# Reading a minibinder interface on bacterial nicotinamidase

The target was a bacterial nicotinamidase, an enzyme that converts nicotinamide to nicotinic acid. The site consisted mostly of a long surface loop, bordered by strands, helices and a second loop.

Target sequence: MSRALIVVDMQNDFCEGGALAVTGGAEVAARITEHLARGGYSAVAATRDYHIDPGAHFSDNPDYVRSWPRHCEAGTPGASFHPALDVGPITAVFSKGQYSDGYSGFEGHTDAGEKLADWLRERQITDVDVVGIATDHCVRASALDAAAAGFSVRVLLDLTAGVARETVDEALEQLRAAEVDLVGTPRVG

Starting minibinder, 94 residues: MSEVERRIRKGVKRAARYIEKYGERLKYPEQVAVMEALPELKGVTLSEEELRFFMEEMKRKGLLSEDTSLQRVKLFYENFRAFDGEELLERARR

Predicted complex (target, then binder):
Amino acid sequence: MSRALIVVDMQNDFCEGGALAVTGGAEVAARITEHLARGGYSAVAATRDYHIDPGAHFSDNPDYVRSWPRHCEAGTPGASFHPALDVGPITAVFSKGQYSDGYSGFEGHTDAGEKLADWLRERQITDVDVVGIATDHCVRASALDAAAAGFSVRVLLDLTAGVARETVDEALEQLRAAEVDLVGTPRVG
Amino acid sequence: MSEVERRIRKGVKRAARYIEKYGERLKYPEQVAVMEALPELKGVTLSEEELRFFMEEMKRKGLLSEDTSLQRVKLFYENFRAFDGEELLERARR
Repeated sequence: MSRALIVVDMQNDFCEGGALAVTGGAEVAARITEHLARGGYSAVAATRDYHIDPGAHFSDNPDYVRSWPRHCEAGTPGASFHPALDVGPITAVFSKGQYSDGYSGFEGHTDAGEKLADWLRERQITDVDVVGIATDHCVRASALDAAAAGFSVRVLLDLTAGVARETVDEALEQLRAAEVDLVGTPRVG
Repeated sequence: MSEVERRIRKGVKRAARYIEKYGERLKYPEQVAVMEALPELKGVTLSEEELRFFMEEMKRKGLLSEDTSLQRVKLFYENFRAFDGEELLERARR
């Protein structure tokens, strides 16, 4: 039985000081680093928003439902992983949202075009832990897609940060309904 | 050979000496190898072509596995440059 860690969108623009800051993001990055130092994963992958021209996803007048201020633009410091995250264990990065919204890490690709589900299967992964930002958005979407793809999924909620209590509560109900194992308590803005 | 390529080779030699001496102790020797080379490139932003040259020089010296992707090299390069690279390197050495 092989277990992978998926680090979702631990990027500067989603942390304190960024364009779409989630309270607790920097602390989560540091806690993920501590978690990785204990080892135990056969593989560690990261996902990231990496927007080139995502269309209506960006707006000068966002509704914060389907449209957002500019963030995680390709090649900018905002798209870089937060420095408190130790990137040494990460062996693949799945970039998403180049030309789209890009909520789930399972939409993402490596530079070589590898999809996350295929990458995990090639490594004989059966179990997936999901961490990162945000509990109620990209973490939720990625965990649901992992479950739909047939992996045994656990979200380490202590290693996630959420945007709002109401959307976090909704996300947790959706994850439970999909039989995703939920461990710990998320940080909520 | 361009000035940037000369500085890349100098950085790669620095990284090779460090890895030869300390590499067996490192949990992530490829991360440290890339980051050890980067002080020689202070003040220079590498193009994708120059990053590929950097990666190939690192592979030629045995500092990276032949199957190490350019994206993994970019990950370490961008991480070092986005914040205080000296602190990140010290952490990676541990």

Every structure and binding outcome here came from computation, not experiment. Each variant was built from, and compared with, the best design up to that point, called the working design.

## Helix 4 and the binder loop around Y28

The first variant was Q71M+R72M, in binder helix 4. Q71 had hydrogen-bonded to the backbone of target V93 and rested against V93, T110 and D111, while R72 had bonded to the backbone of target G88 and I90. Introduced into the starting design, the pair produced a large loss in predicted binding. The binder could no longer be placed reliably. Methionine's side chain cannot donate hydrogen bonds, a likely cause, though neither substitution was tested alone.

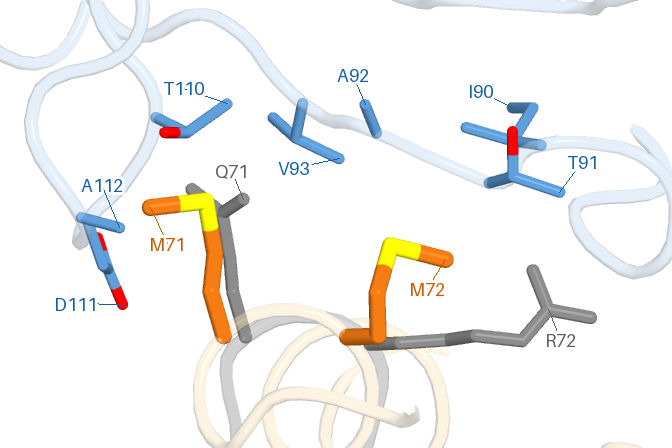
Q71M+R72M overlaid on the earlier pose near target I90, V93, T110 and D111, with old side chains gray, new ones orange and target residues blue. Dashes in these pictures mark polar contacts in a single prediction; some don't hold up in repeat predictions, and the text doesn't count them.

Y28N replaced a binder loop tyrosine that lay against target G88 and P89. Judged against the working design, its modelled hold was looser. Its position on the target was uncertain. Glycine and proline offer a good resting surface for an aromatic ring, and this design may have depended on that contact.

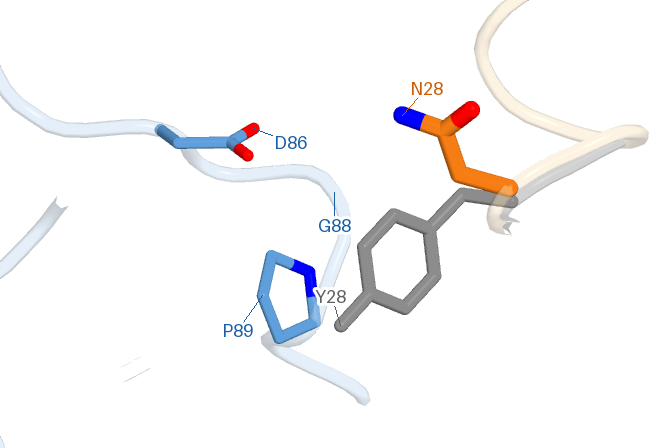
Y28N overlaid on the earlier pose beside target D86, G88 and P89.

N79Q lengthened a helix 4 side chain that touched target V87. The prediction was favorable, and the substitution was carried forward. Q79 kept that contact and added hydrogen bonds to the backbone of target H82 and L85. One extra methylene probably brought the amide within reach of the loop, where backbone groups are often free to take a partner.

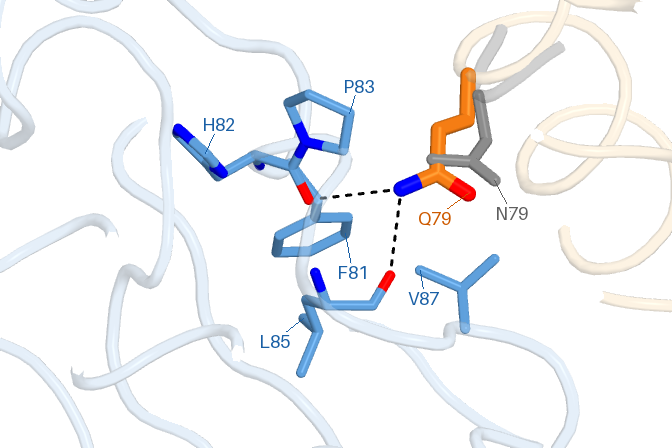
N79Q with target F81, H82, L85 and V87.

F76L exchanged a helix 4 ring, seated against target V87, for a smaller branched side chain. Predicted binding after this substitution was greatly reduced. No dependable arrangement of the complex emerged. Since leucine is also hydrophobic, the ring's size or flat shape seemed to matter.

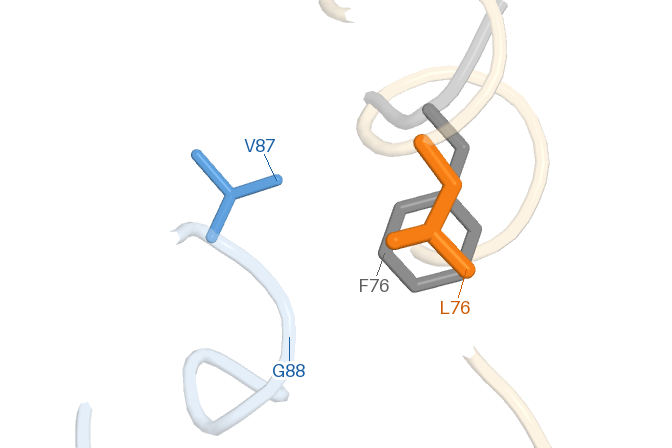
F76L beside target V87 and G88.

Y28D put a short acid in place of the ring covering target G88 and P89. Relative to the working design, the computed outcome was a loss. D28 only grazed G88, and two other contacts disappeared: binder Q31 with target G88, and binder F83 with target N12. Removing the ring, or adding the charge, may have shifted how the binder sat.

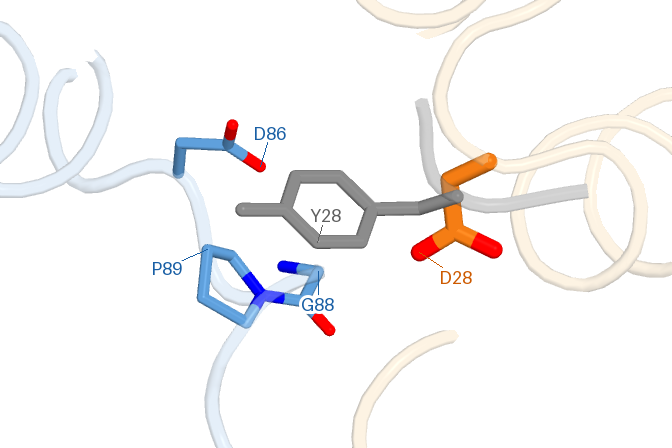
Y28D beside target D86, G88 and P89.

## Around target V87 and G88

Q31M+M55A changed a helix 2 glutamine touching target G88 and a helix 3 methionine with no lasting target contact. Predicted binding went up, and both substitutions joined N79Q in the working design. M31 reached target V87 as well as G88, while A55 stayed off the interface. Binder Q79 now bonded to the backbone of target F81 instead of H82 and L85. A flexible, nonpolar methionine suits a valine neighbor, but the gain could not be assigned to either substitution alone.

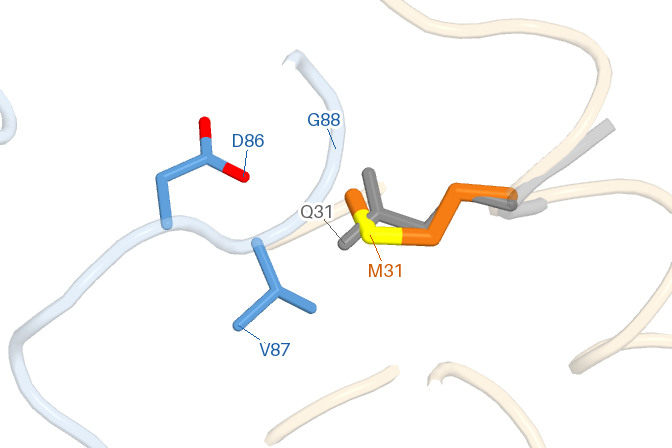
Q31M with target D86, V87 and G88.

F76Y added a hydroxyl to the ring that by now touched target V87 and G88. In the working design, it produced a loss in predicted binding. Y76 retained only V87, and binder R72 lost its bonds to target G88 and I90. Binder Q79 switched from target F81 back to H82 and L85, and binder A82 gained a contact with target P77. Making room for the hydroxyl plausibly disturbed R72 at a cost the new contacts did not repay.

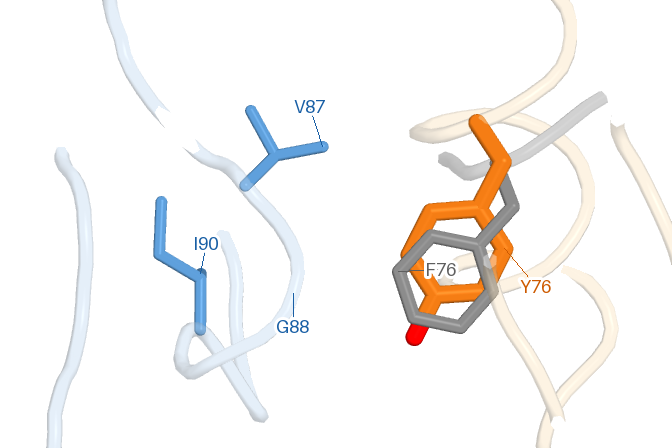
F76Y near target V87, G88 and I90.

## Polar side chains across the interface

Q71I+R91M replaced two residues that hydrogen-bonded to the target backbone: Q71 at target V93, and R91, in helix 5, at target P83. Against the working design, the modelled hold was far looser. The complex had no trustworthy geometry. Neither nonpolar replacement could reproduce those bonds, which probably contributed, although their separate costs remained unknown.

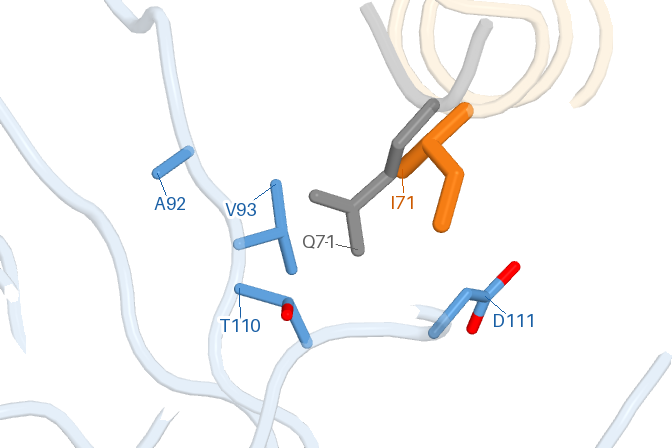
Q71I near target A92, V93, T110 and D111.

K74L+Q79M altered two helix 4 residues. K74 had formed a salt bridge with target D111, and Q79 had bonded to the backbone of target F81 while touching F81 and V87. The prediction was strongly unfavorable. Without a reliable placement, new contacts could not be read, but giving up a charge pair and a hydrogen bond together was a plausible cause.

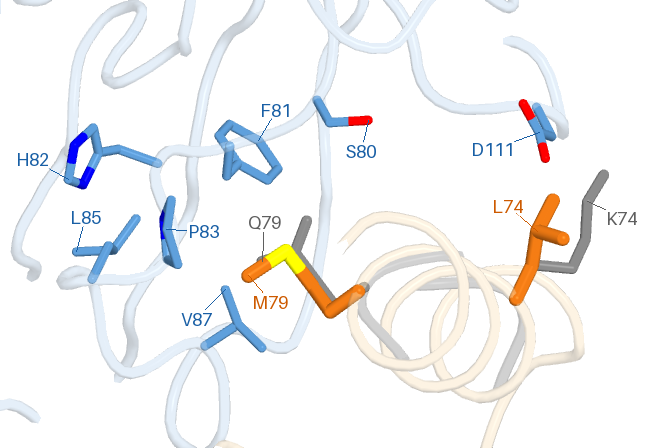
K74L+Q79M with target F81, H82, V87 and D111.

K74I changed only the lysine paired with target D111. Binding after this substitution was predicted to be reduced. I74 found no steady partner on the target. This suggested that the salt bridge was useful in itself, as isoleucine has neither the reach nor the charge to engage an aspartate that way.

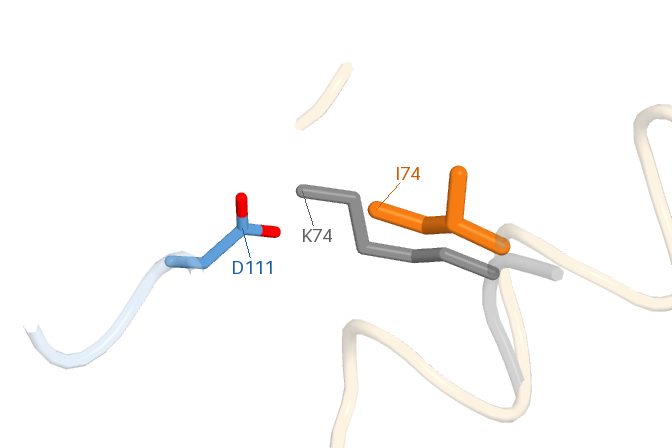
K74I opposite target D111.

## The binder loops near target A37 and P83

K27V replaced a binder loop lysine that only brushed target A37. Compared with the working design, the computed outcome was a large loss. V27 made no persistent target contact, and binder F76 lost touch with target G88. These small changes did not explain so large an effect, though a β-branched valine might have altered the loop's shape.

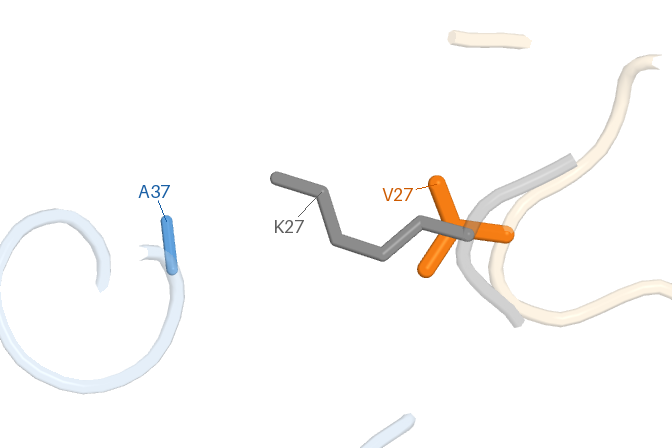
K27V near target A37.

F83N put a small amide in place of a binder loop ring that touched target N12, S80 and P83. Predicted binding rose, and F83N entered the working design. Binder N83 kept only the contact with target P83, so the contacts did not account for the gain. Asparagine may have better suited the loop's conformation or its exposure to water.

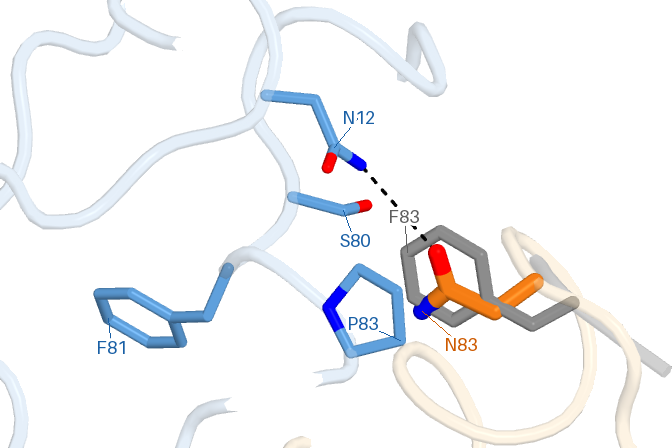
F83N with target N12, S80, F81 and P83.

## The target strand at V93

Q71H brought a polar ring to the position that bonded to the backbone of target V93 and leaned on V93, T110 and D111. Placed in the working design, it produced a loss in expected binding. H71 kept the backbone bond, touched target A92 and V93, and hydrogen-bonded to D111, but no longer packed against T110 or D111. Flexible glutamine perhaps fitted this corner better, even with fewer hydrogen bonds.

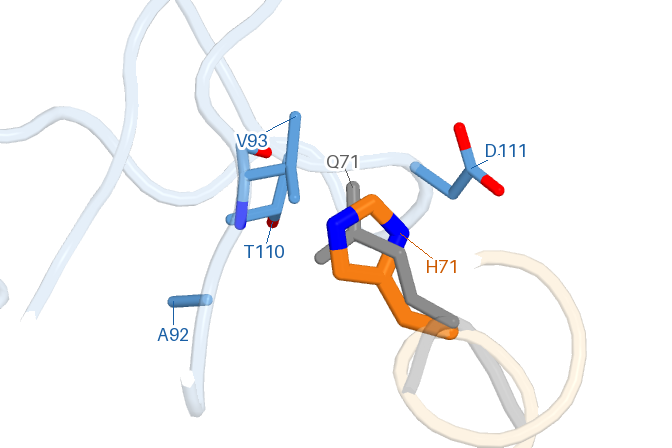
Q71H with target A92, V93, T110 and D111.

## Helix 3 and the loops at the rim

R52K swapped one positive residue for another in helix 3, where arginine had no steady target contact. The modelled hold was neither firmer nor looser than that of the working design, so R52 stayed. Lysine also made no lasting contact, consistent with a conservative change away from the interface.

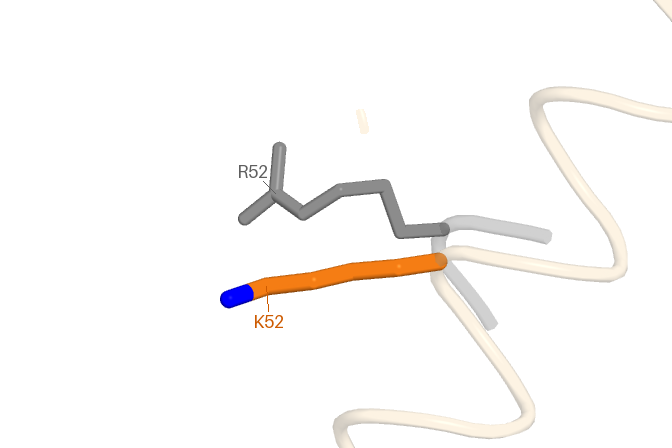
R52K, with no target residue close enough to be drawn.

Y28N+S47T combined two binder loop substitutions. Y28 now lay against target D86, G88 and P89, whereas S47 had no regular target partner. The pair had essentially no predicted effect and was not kept. N28 touched only target G88, and T47 remained out of contact. Since Y28N alone had been costly earlier, the intervening substitutions may have made the ring less necessary, or S47T may have compensated.

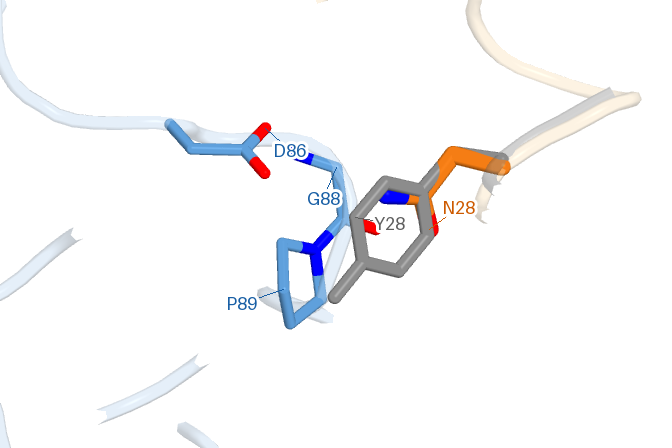
Y28N beside target D86, G88 and P89.

N83V placed a branched, nonpolar residue where binder asparagine touched target P83. Modelled binding afterward was reduced. V83 had no stable target contact. Both phenylalanine and asparagine had reached the proline, so valine's short, branched shape may have been the difficulty.

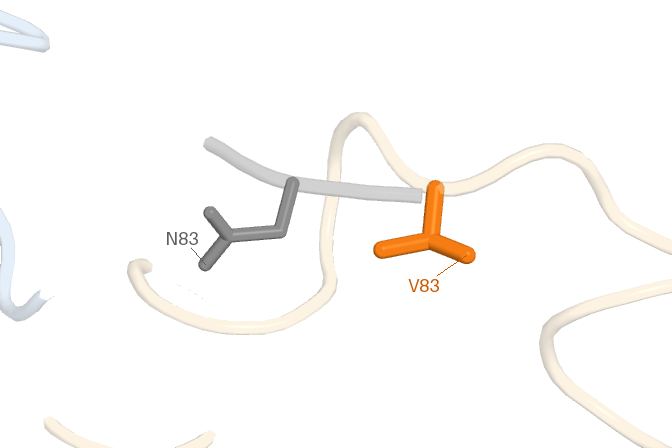
N83V, with the old binder overlaid on the new pose and no target residue near enough to be drawn.

## The whole interface

The best design overall carried Q31M+M55A+N79Q+F83N. It was predicted to bind far better than the starting design, and its interface was modelled with confidence.

Final sequence: MSEVERRIRKGVKRAARYIEKYGERLKYPEMVAVMEALPELKGVTLSEEELRFFAEEMKRKGLLSEDTSLQRVKLFYEQFRANDGEELLERARR

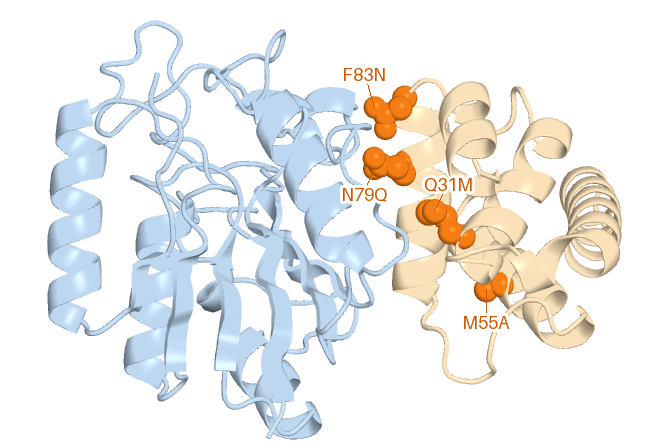
The final complex, with the target pale blue, the binder pale orange and the side chains that differ from the start as orange spheres.

The predictions favored a nonpolar center around target V87. Binder L75, never varied, lay against target F81, V87, I90 and V93. Position 76 did better with phenylalanine than with leucine or tyrosine, and methionine at 31, tested only alongside M55A, extended the patch.

Around that center, the predictions favored long polar side chains that reached the target backbone: glutamine at binder positions 71 and 79 and, on the evidence of paired substitutions only, arginine at 72 and 91. Lysine at 74 complemented target D111, while the salt bridge from binder E78 to target R48 persisted untested. In the binder loops, asparagine was preferred at 83 and lysine at 27, and tyrosine at 28 was the safer choice, though its value appeared to depend on context.

The changes to avoid, according to these predictions, were replacing the polar contacts with nonpolar side chains, altering the F76 ring, and putting histidine at 71 or valine at 27 or 83.